# Side-chain substitutions in a nanobody against pyridoxamine 5'-phosphate oxidase

A binder at this site had to cover nonpolar side chains spread over strands, loops and helices while accommodating the charges and backbone polar groups among them. The target was pyridoxamine 5'-phosphate oxidase from Actinomycetes, and the binder was a nanobody (VHH). Every binding effect and structure described here was predicted by computation, not measured.

Target sequence: MALSVAEREQFLAEPHIGALSVTERPDRAPLTVPLWYQYTPGGELWVRTAPGSRKMKAIDAAGRFGLLAQRATPTVRYVSVEGPVTRTEPDTPERAREMAARYLPEEKVDGYLEFERTQMAEHIVVFLRPEHWLSLDMGTV

Starting nanobody: QLQLVESGGGLVQAGGSMRLSCAASRNSFFSYVGWHRQAPGKQRELVAKIEYDVISYADSVKGRFTISRDNTKNTVYLQMNSLKVEDTAVYYCAAFTYGLYSLYWGQGTQVTVSS

Folding the sequences together gives this model.
């Protein structure tokens, strides 16, 4: 069963591991990688990524990307969106914490943020306007 | 739970070589893998990392150390050449995955470089 507008937006707002997709080359299937994403119903979807990464270069060239979220219980469900990049911003400590707190247990957040800040590449924040949606609830299987 | 297990450490003379291995207990996608070290009385420091497809090294080891990974074996390697006494430390493997408990550390392996 396809999801209602409210149902698909609420599902995407839940912290599922996203599968990002983006065209990289016309003779290849899209580049597909997992990542964390944030979404608030009615708003834009955003991700944090390193500006020099392969995925970010592909996003810059294409000007758009897609994201799939899915679950297996209590029913098999997915929501996929794709659309244009609307803006890119420098990362901030507030956005880094918002993303980590969305996915990690509370007691792990501070340690992760310190590791990310000191050991990983700097991030930028990339915003997508959800333009095209695909959704389905397949029931229990 | 995912576990990271380092191996290959030990005693080596200055100018020598050594290869460390870090094996993951099950298959997982890691967007970050890295080697860190902690010398006595010092803070843990990055040595080498692979972040997606980008490799980086601390200045102190550039040209002497090489990080690599074999995704078919879920193993990350650190080849250490031209070792110096200053490289003496406990070496730790770290990895990040997007699943639960996204950041993992190994227990460490001692590397001792004697003059």
């Amino acid at each position: 069963m396809a999801l209602s507008v409210a149902e698909r937006e609420q599902f995407l707002a839940e912290p599922h591991i996203g599968a990002l997709s983006v065209t990289e080359r016309p003779d290849r299937a899209p580049l597909t990688v997992p990542l964390w994403y944030q979404y608030t119903p009615g708003g834009e979807l955003w991700v944090r990524t390193a500006p020099g990464s392969r995925k970010m270069k592909a996003i810059d060239a294409a000007g758009r990307f897609g994201l799939l979220a899915q679950r297996a219980t209590p029913t098999v469900r997915y929501v996929s969106v794709e659309g244009p990049v609307t803006r890119t911003e420098p990362d901030t400590p507030e956005r880094a914490r918002e993303m980590a707190a969305r996915y990690l247990p509370e007691e792990k957040v501070d340690g992760y943020l310190e590791f990310e800040r000191t050991q990983m590449a700097e991030h930028i924040v990339v915003f997508l306007r959800p333009e095209h949606w695909l959704s389905l609830d397949m029931g229990t299987v | 739970q995912l576990q990271l297990v380092e191996s290959g450490g030990g005693l080596v003379q200055a100018g020598g070589s050594m290869r460390l291995s870090c094996a993951a207990s099950r298959n997982s996608f890691f967007s970050y893998v890295g080697w860190h070290r902690q010398a006595p009385g010092k803070q843990r420091e990055l040595v080498a990392k692979i972040e997606y497809d980008v490799i980086s090294y601390a200045d102190s080891v550039k040209g002497r150390f090489t990080i690599s990974r074999d995704n078919t074996k879920n193993t990350v390697y650190l080849q250490m050449n031209s070792l110096k006494v200053e490289d003496t430390a406990v070496y730790y493997c770290a990895a990040f995955t997007y699943g639960l408990y996204s950041l993992y550390w190994g227990q460490g392996t001692q590397v001792t470089v004697s003059s």

Numbering ran sequentially along each chain, not by an antibody scheme. Each step made one substitution in the incumbent, the best design up to that point, and was compared with it.

## Step 1: Leu103Trp

Binder Leu103, in CDR3, rested against target Phe115 and was enlarged to tryptophan. The predicted effect was negative, so leucine stayed. The variant could not be placed reliably on the target, perhaps because the indole was too bulky beside that helix.

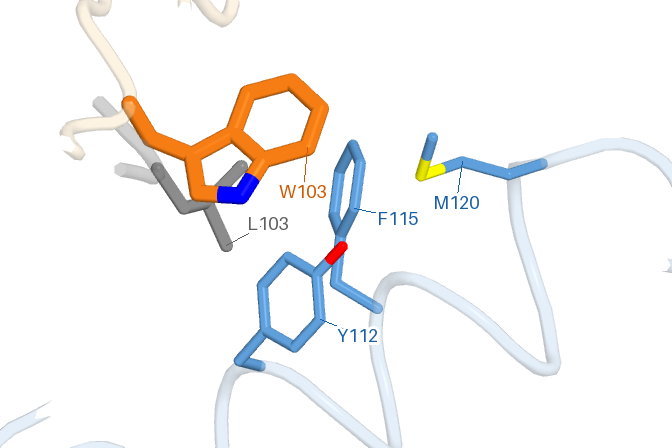
Leu103Trp, with the old side chain in gray, the new one in orange, and target Tyr112, Phe115 and Met120 in blue. Here and below, any dashes link polar atoms that lie close in one sampled model; the description keeps to bonds found in a majority of the models.

## Step 2: Tyr98Ile

Isoleucine replaced CDR3 Tyr98, which touched target Ile17, Pro34, Leu35 and Trp36. The predicted effect was positive, and the variant became the incumbent. Ile98 kept those partners, while binder Val54 gained contact with target Ser53. A compact, branched side chain probably fitted this nonpolar patch better.

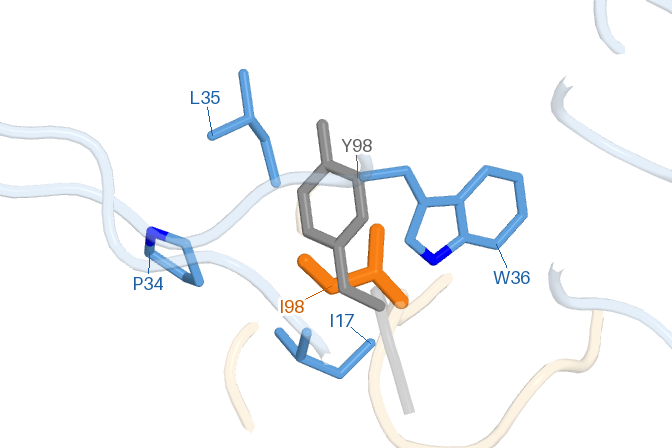
Tyr98Ile beside target Ile17, Pro34, Leu35 and Trp36.

## Step 3: Gly99Asp

CDR3 Gly99, which had no lasting contact with the target, became aspartate. This had a positive predicted effect and was carried forward. Asp99 only grazed target Ile17, but the backbone of binder Ile98 gained a hydrogen bond to target Trp36. Replacing flexible glycine may have steadied the loop.

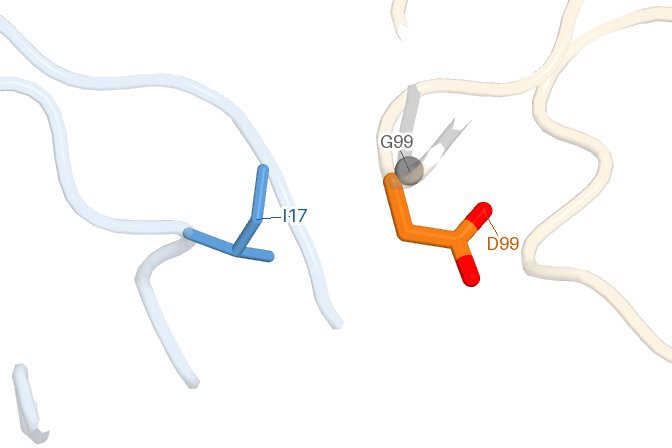
Gly99Asp with target Ile17.

## Step 4: Glu51Met

Methionine replaced CDR2 Glu51, which lay against target Met120 and Ala121 and hydrogen-bonded to the latter's backbone. The predicted effect was strongly negative, and glutamate was retained. No dependable binding arrangement emerged, plausibly because methionine lacked a polar group to anchor this target loop.

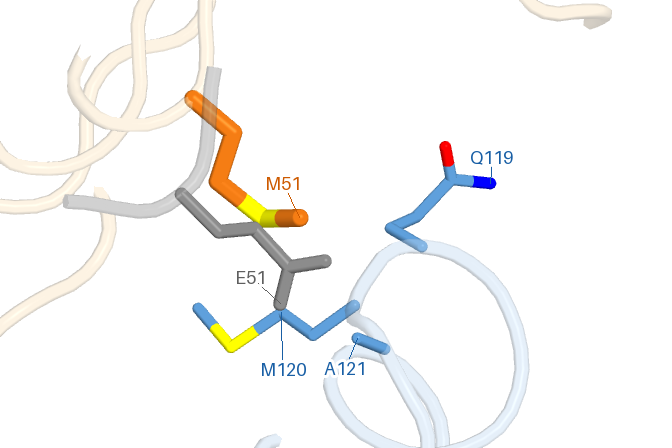
Glu51Met near target Gln119, Met120 and Ala121.

## Step 5: Tyr32Trp

CDR1 Tyr32, in contact with target Phe115 and Met120, became tryptophan. With a roughly neutral predicted effect, the incumbent stood. Trp32 kept both partners, reached target Gln119 and hydrogen-bonded to its backbone. Binder His36 also bonded to Gln119, but it and binder Trp105 lost target Phe115, so gains and losses may have cancelled.

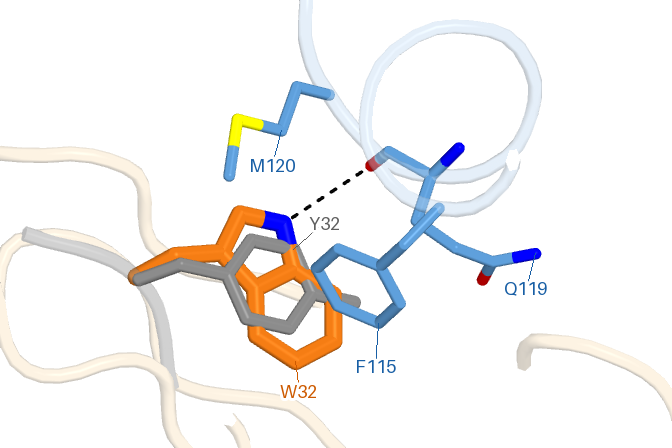
Tyr32Trp with target Phe115, Gln119 and Met120.

## Step 6: Tyr32Ala

The same tyrosine, still against target Phe115 and Met120, was cut back to alanine. A strongly negative predicted effect ruled the variant out. Its placement on the target was uncertain, suggesting that the ring had helped seat the nanobody.

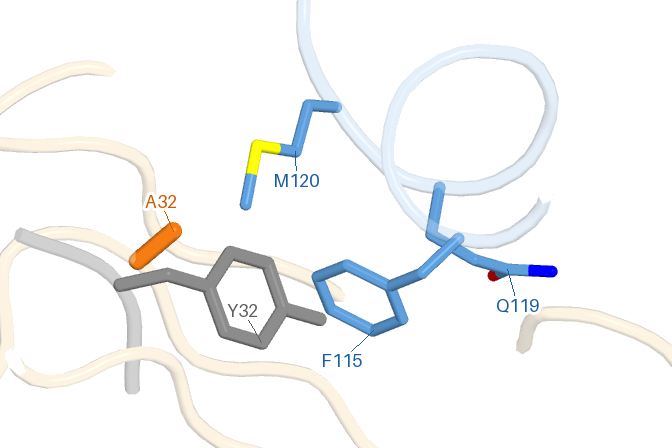
Tyr32Ala beside target Phe115, Gln119 and Met120.

## Step 7: Thr97Ala

Alanine replaced CDR3 Thr97, which made no persistent target contact. The predicted effect was positive, and Ala97 joined Ile98 and Asp99 in the incumbent. Alanine did not engage the target either, and binder Phe96 lost contact with target Met120. The contacts did not explain the improvement.

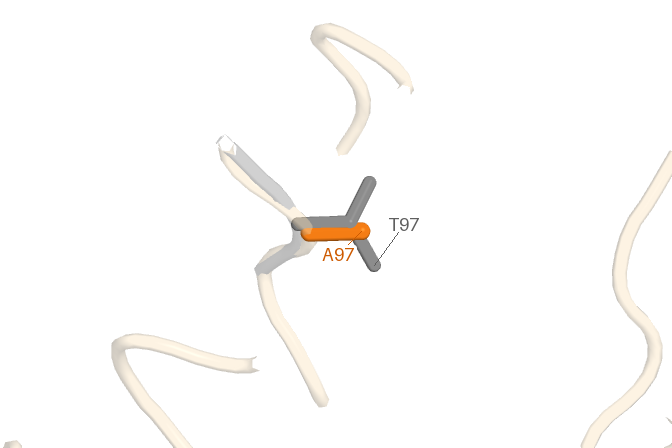
Thr97Ala, with no target residue close enough to be drawn.

## Step 8: Tyr101Val

CDR3 Tyr101, which leaned on target Ile17 and Tyr103, became valine. Tyrosine was kept, as the predicted effect was negative. Val101 touched target Tyr103 and Leu104 but not Ile17. Binder His36 lost target Phe115, and the hydrogen bonds from binder Ile98 and Ser102 to target Trp36 and Lys108, respectively, disappeared. The smaller residue probably let CDR3 shift.

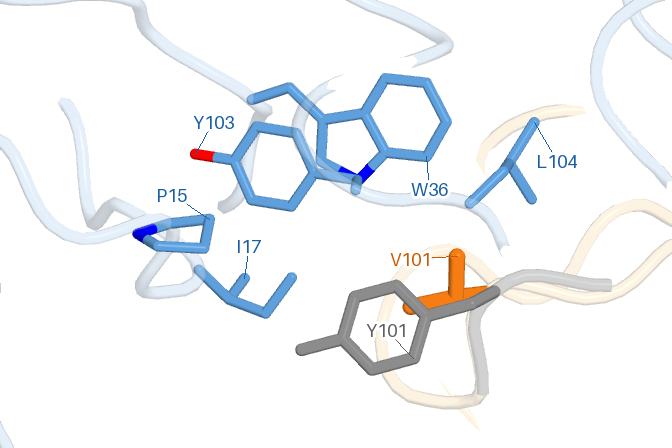
Tyr101Val among target Pro15, Ile17, Trp36, Tyr103 and Leu104.

## Step 9: Tyr101Met

Methionine was next tried in place of binder Tyr101, against target Ile17 and Tyr103. Again the predicted effect was negative, and the incumbent held. Met101 preserved both contacts, yet binder Ile98 lost its backbone bond to target Trp36. Together with valine, this suggested that tyrosine supported the loop's shape as well as touching the target.

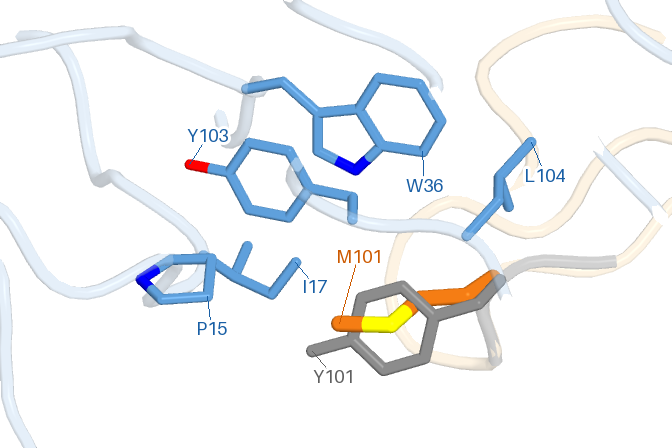
Tyr101Met among target Pro15, Ile17, Trp36, Tyr103 and Leu104.

## Step 10: Phe96Trp

CDR3 Phe96 sat against target Trp36 and Tyr112 and was changed to tryptophan. The substitution had a negative predicted effect and was dropped. Trp96 additionally reached target Leu104 and Met120, and binder Tyr101 also met Leu104. However, binder His36 lost target Phe115, and binder Ile98 its bond to target Trp36. The larger ring may have displaced neighbouring parts of the interface.

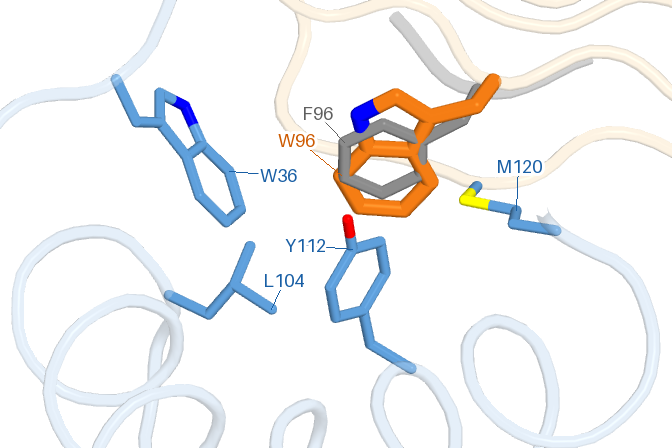
Phe96Trp with target Trp36, Leu104, Tyr112 and Met120.

## Step 11: Asp53Leu

Leucine replaced CDR2 Asp53, which touched target Ser53 and Arg54 and hydrogen-bonded to the arginine's backbone. The predicted effect was strongly negative, so aspartate remained. Leu53 kept only a packing contact with Arg54, and binder Ile98 lost its bond to target Trp36. This spot likely needed a hydrogen-bond acceptor, and the nearby arginine may have favored a negative charge.

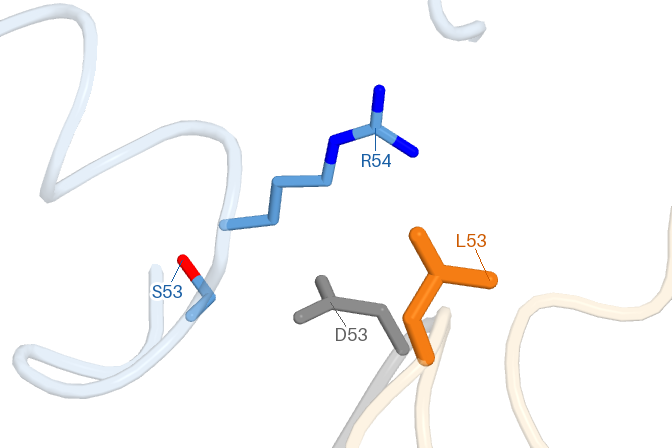
Asp53Leu beside target Ser53 and Arg54.

## Step 12: Ser102Ile

CDR3 Ser102, a hydrogen-bond partner of target Lys108, became isoleucine. The variant was set aside with a strongly negative predicted effect. Ile102 found no stable partner, although binder Phe96 gained target Leu104. That extra packing apparently could not make up for losing the hydroxyl's bond to lysine.

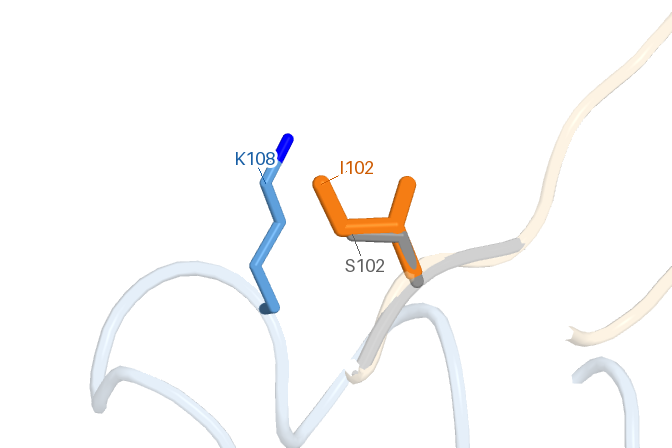
Ser102Ile with target Lys108.

## Step 13: Phe29Met

Methionine took the place of CDR1 Phe29, which rested on target Pro34. The predicted effect was about neutral, leaving the incumbent unchanged. Met29 kept Pro34 and added target Ile17, so a nonpolar chain seemed to serve about as well as a ring.

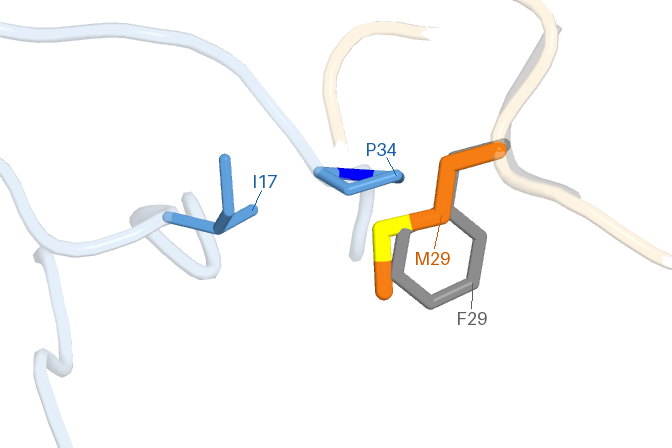
Phe29Met near target Ile17 and Pro34.

## Step 14: Glu51Tyr

Binder Glu51, touching target Met120 and Ala121 and bonded to the Ala121 backbone, became tyrosine. Glutamate stayed, since the predicted effect was essentially neutral. Tyr51 kept the packing, added target Ala50 and His123, and hydrogen-bonded to His123 instead. Binder Lys49 and Phe96 gained contact with target Met120, the lysine also bonding to its backbone. Unlike methionine, tyrosine offered a replacement hydrogen bond, which may explain why it was tolerated.

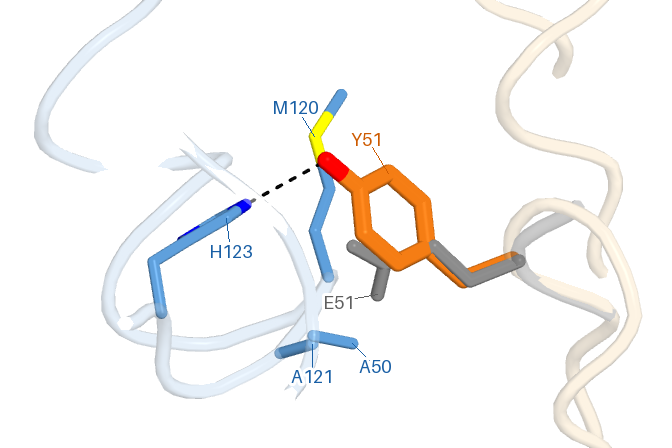
Glu51Tyr with target Ala50, Met120, Ala121 and His123.

## Step 15: Phe96Leu

Leucine replaced binder Phe96 against target Trp36 and Tyr112. The predicted effect came out negative, and phenylalanine was retained. Leu96 touched the same residues, but binder Glu51 lost its bond to the target Ala121 backbone. The shorter, branched side chain may have filled the space less well.

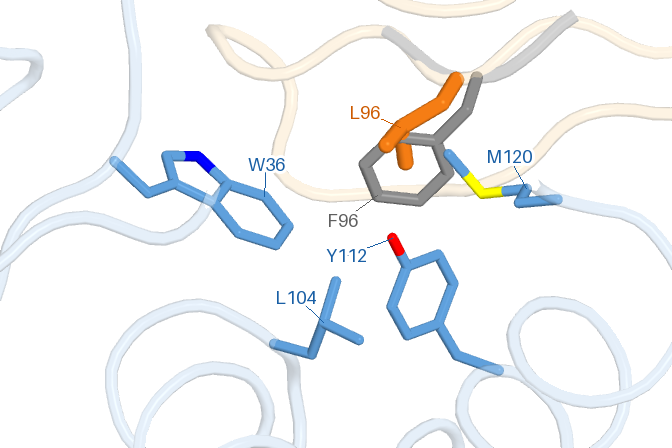
Phe96Leu beside target Trp36, Leu104, Tyr112 and Met120.

## Step 16: Tyr32Ala

Binder Tyr32, on target Phe115 and Met120, was again changed to alanine, now with Ala97 present. As before, the predicted effect was strongly negative and tyrosine stayed. This time Ala32 was modelled touching both partners. Binder Leu46 reached target Gln119, and binder Lys49 touched and hydrogen-bonded to target Met120. Meanwhile, binder His36 lost target Phe115, and binder Ile98 lost target Pro34 and its bond to Trp36. The nanobody may have tilted to fill the ring's vacancy.

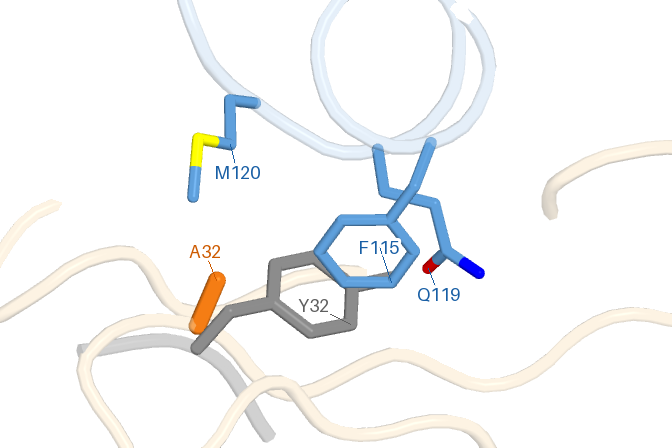
Tyr32Ala with target Phe115, Gln119 and Met120.

## Step 17: Phe96Met

Binder Phe96, next to target Trp36 and Tyr112, became methionine. A near-neutral predicted effect left the incumbent in place. Met96 kept both contacts, with no changes elsewhere. Its flexible chain perhaps adapted to a space that suited neither branched leucine nor bulky tryptophan.

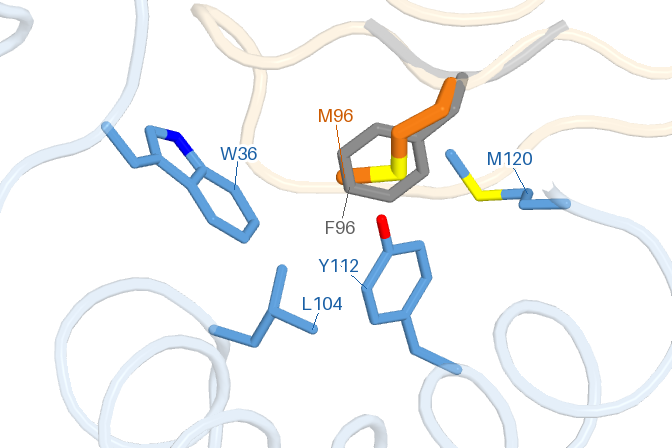
Phe96Met near target Trp36, Leu104, Tyr112 and Met120.

## Step 18: Tyr32Arg

Arginine replaced binder Tyr32 at its contact with target Phe115 and Met120. The predicted effect was strongly negative, and the substitution was not adopted. No trustworthy binding geometry was obtained. A charged group was probably a poor stand-in for an aromatic ring against these nonpolar residues.

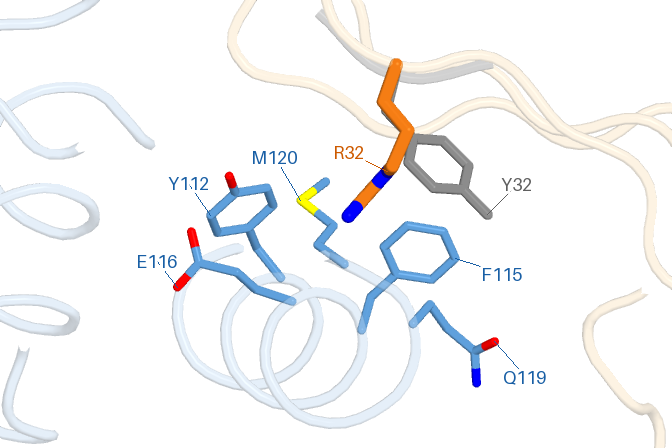
Tyr32Arg, laid onto the earlier design's pose, with target Tyr112, Phe115, Glu116, Gln119 and Met120.

## The design carrying Thr97Ala, Tyr98Ile and Gly99Asp

The best design overall was the incumbent from step 7. Relative to the start, the combined predicted effect of its three adjacent CDR3 substitutions was strongly positive, and its interface was modelled with confidence.

Final nanobody: QLQLVESGGGLVQAGGSMRLSCAASRNSFFSYVGWHRQAPGKQRELVAKIEYDVISYADSVKGRFTISRDNTKNTVYLQMNSLKVEDTAVYYCAAFAIDLYSLYWGQGTQVTVSS

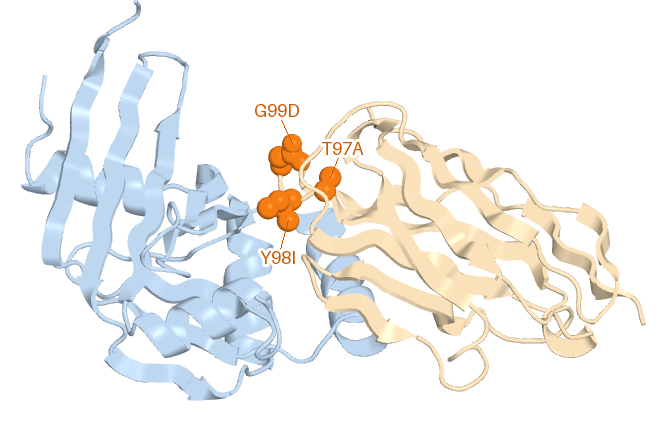
The whole final complex, with the target in pale blue, the binder in pale orange and the side chains that differ from the start as orange spheres.

## What this target wanted from a binder

The predictions favored a large aromatic residue at binder position 32, against target Phe115 and Met120, with binder His36, Leu103 and Trp105 also gathered around Phe115. In CDR3 they favored phenylalanine or methionine at 96 against target Trp36 and Tyr112, isoleucine at 98 along target Pro34 to Trp36, and tyrosine at 101 against target Ile17 and Tyr103. Binder Ala97 and Asp99 were preferred despite little or no direct contact, possibly through loop shape. Position 29 accepted phenylalanine or methionine.

Around that packing, the predictions favored hydrogen-bonding side chains on the binder: glutamate or tyrosine at 51, aspartate at 53 for the target Arg54 backbone, and serine at 102 for target Lys108.

They weighed most heavily against nonpolar replacements at those polar positions and against alanine or arginine at 32. They also disfavored tryptophan at 96 or 103, leucine at 96, and valine or methionine at 101. Added contacts alone did not ensure better predicted binding, and several poorer variants shared the loss of the backbone hydrogen bond from binder Ile98 to target Trp36.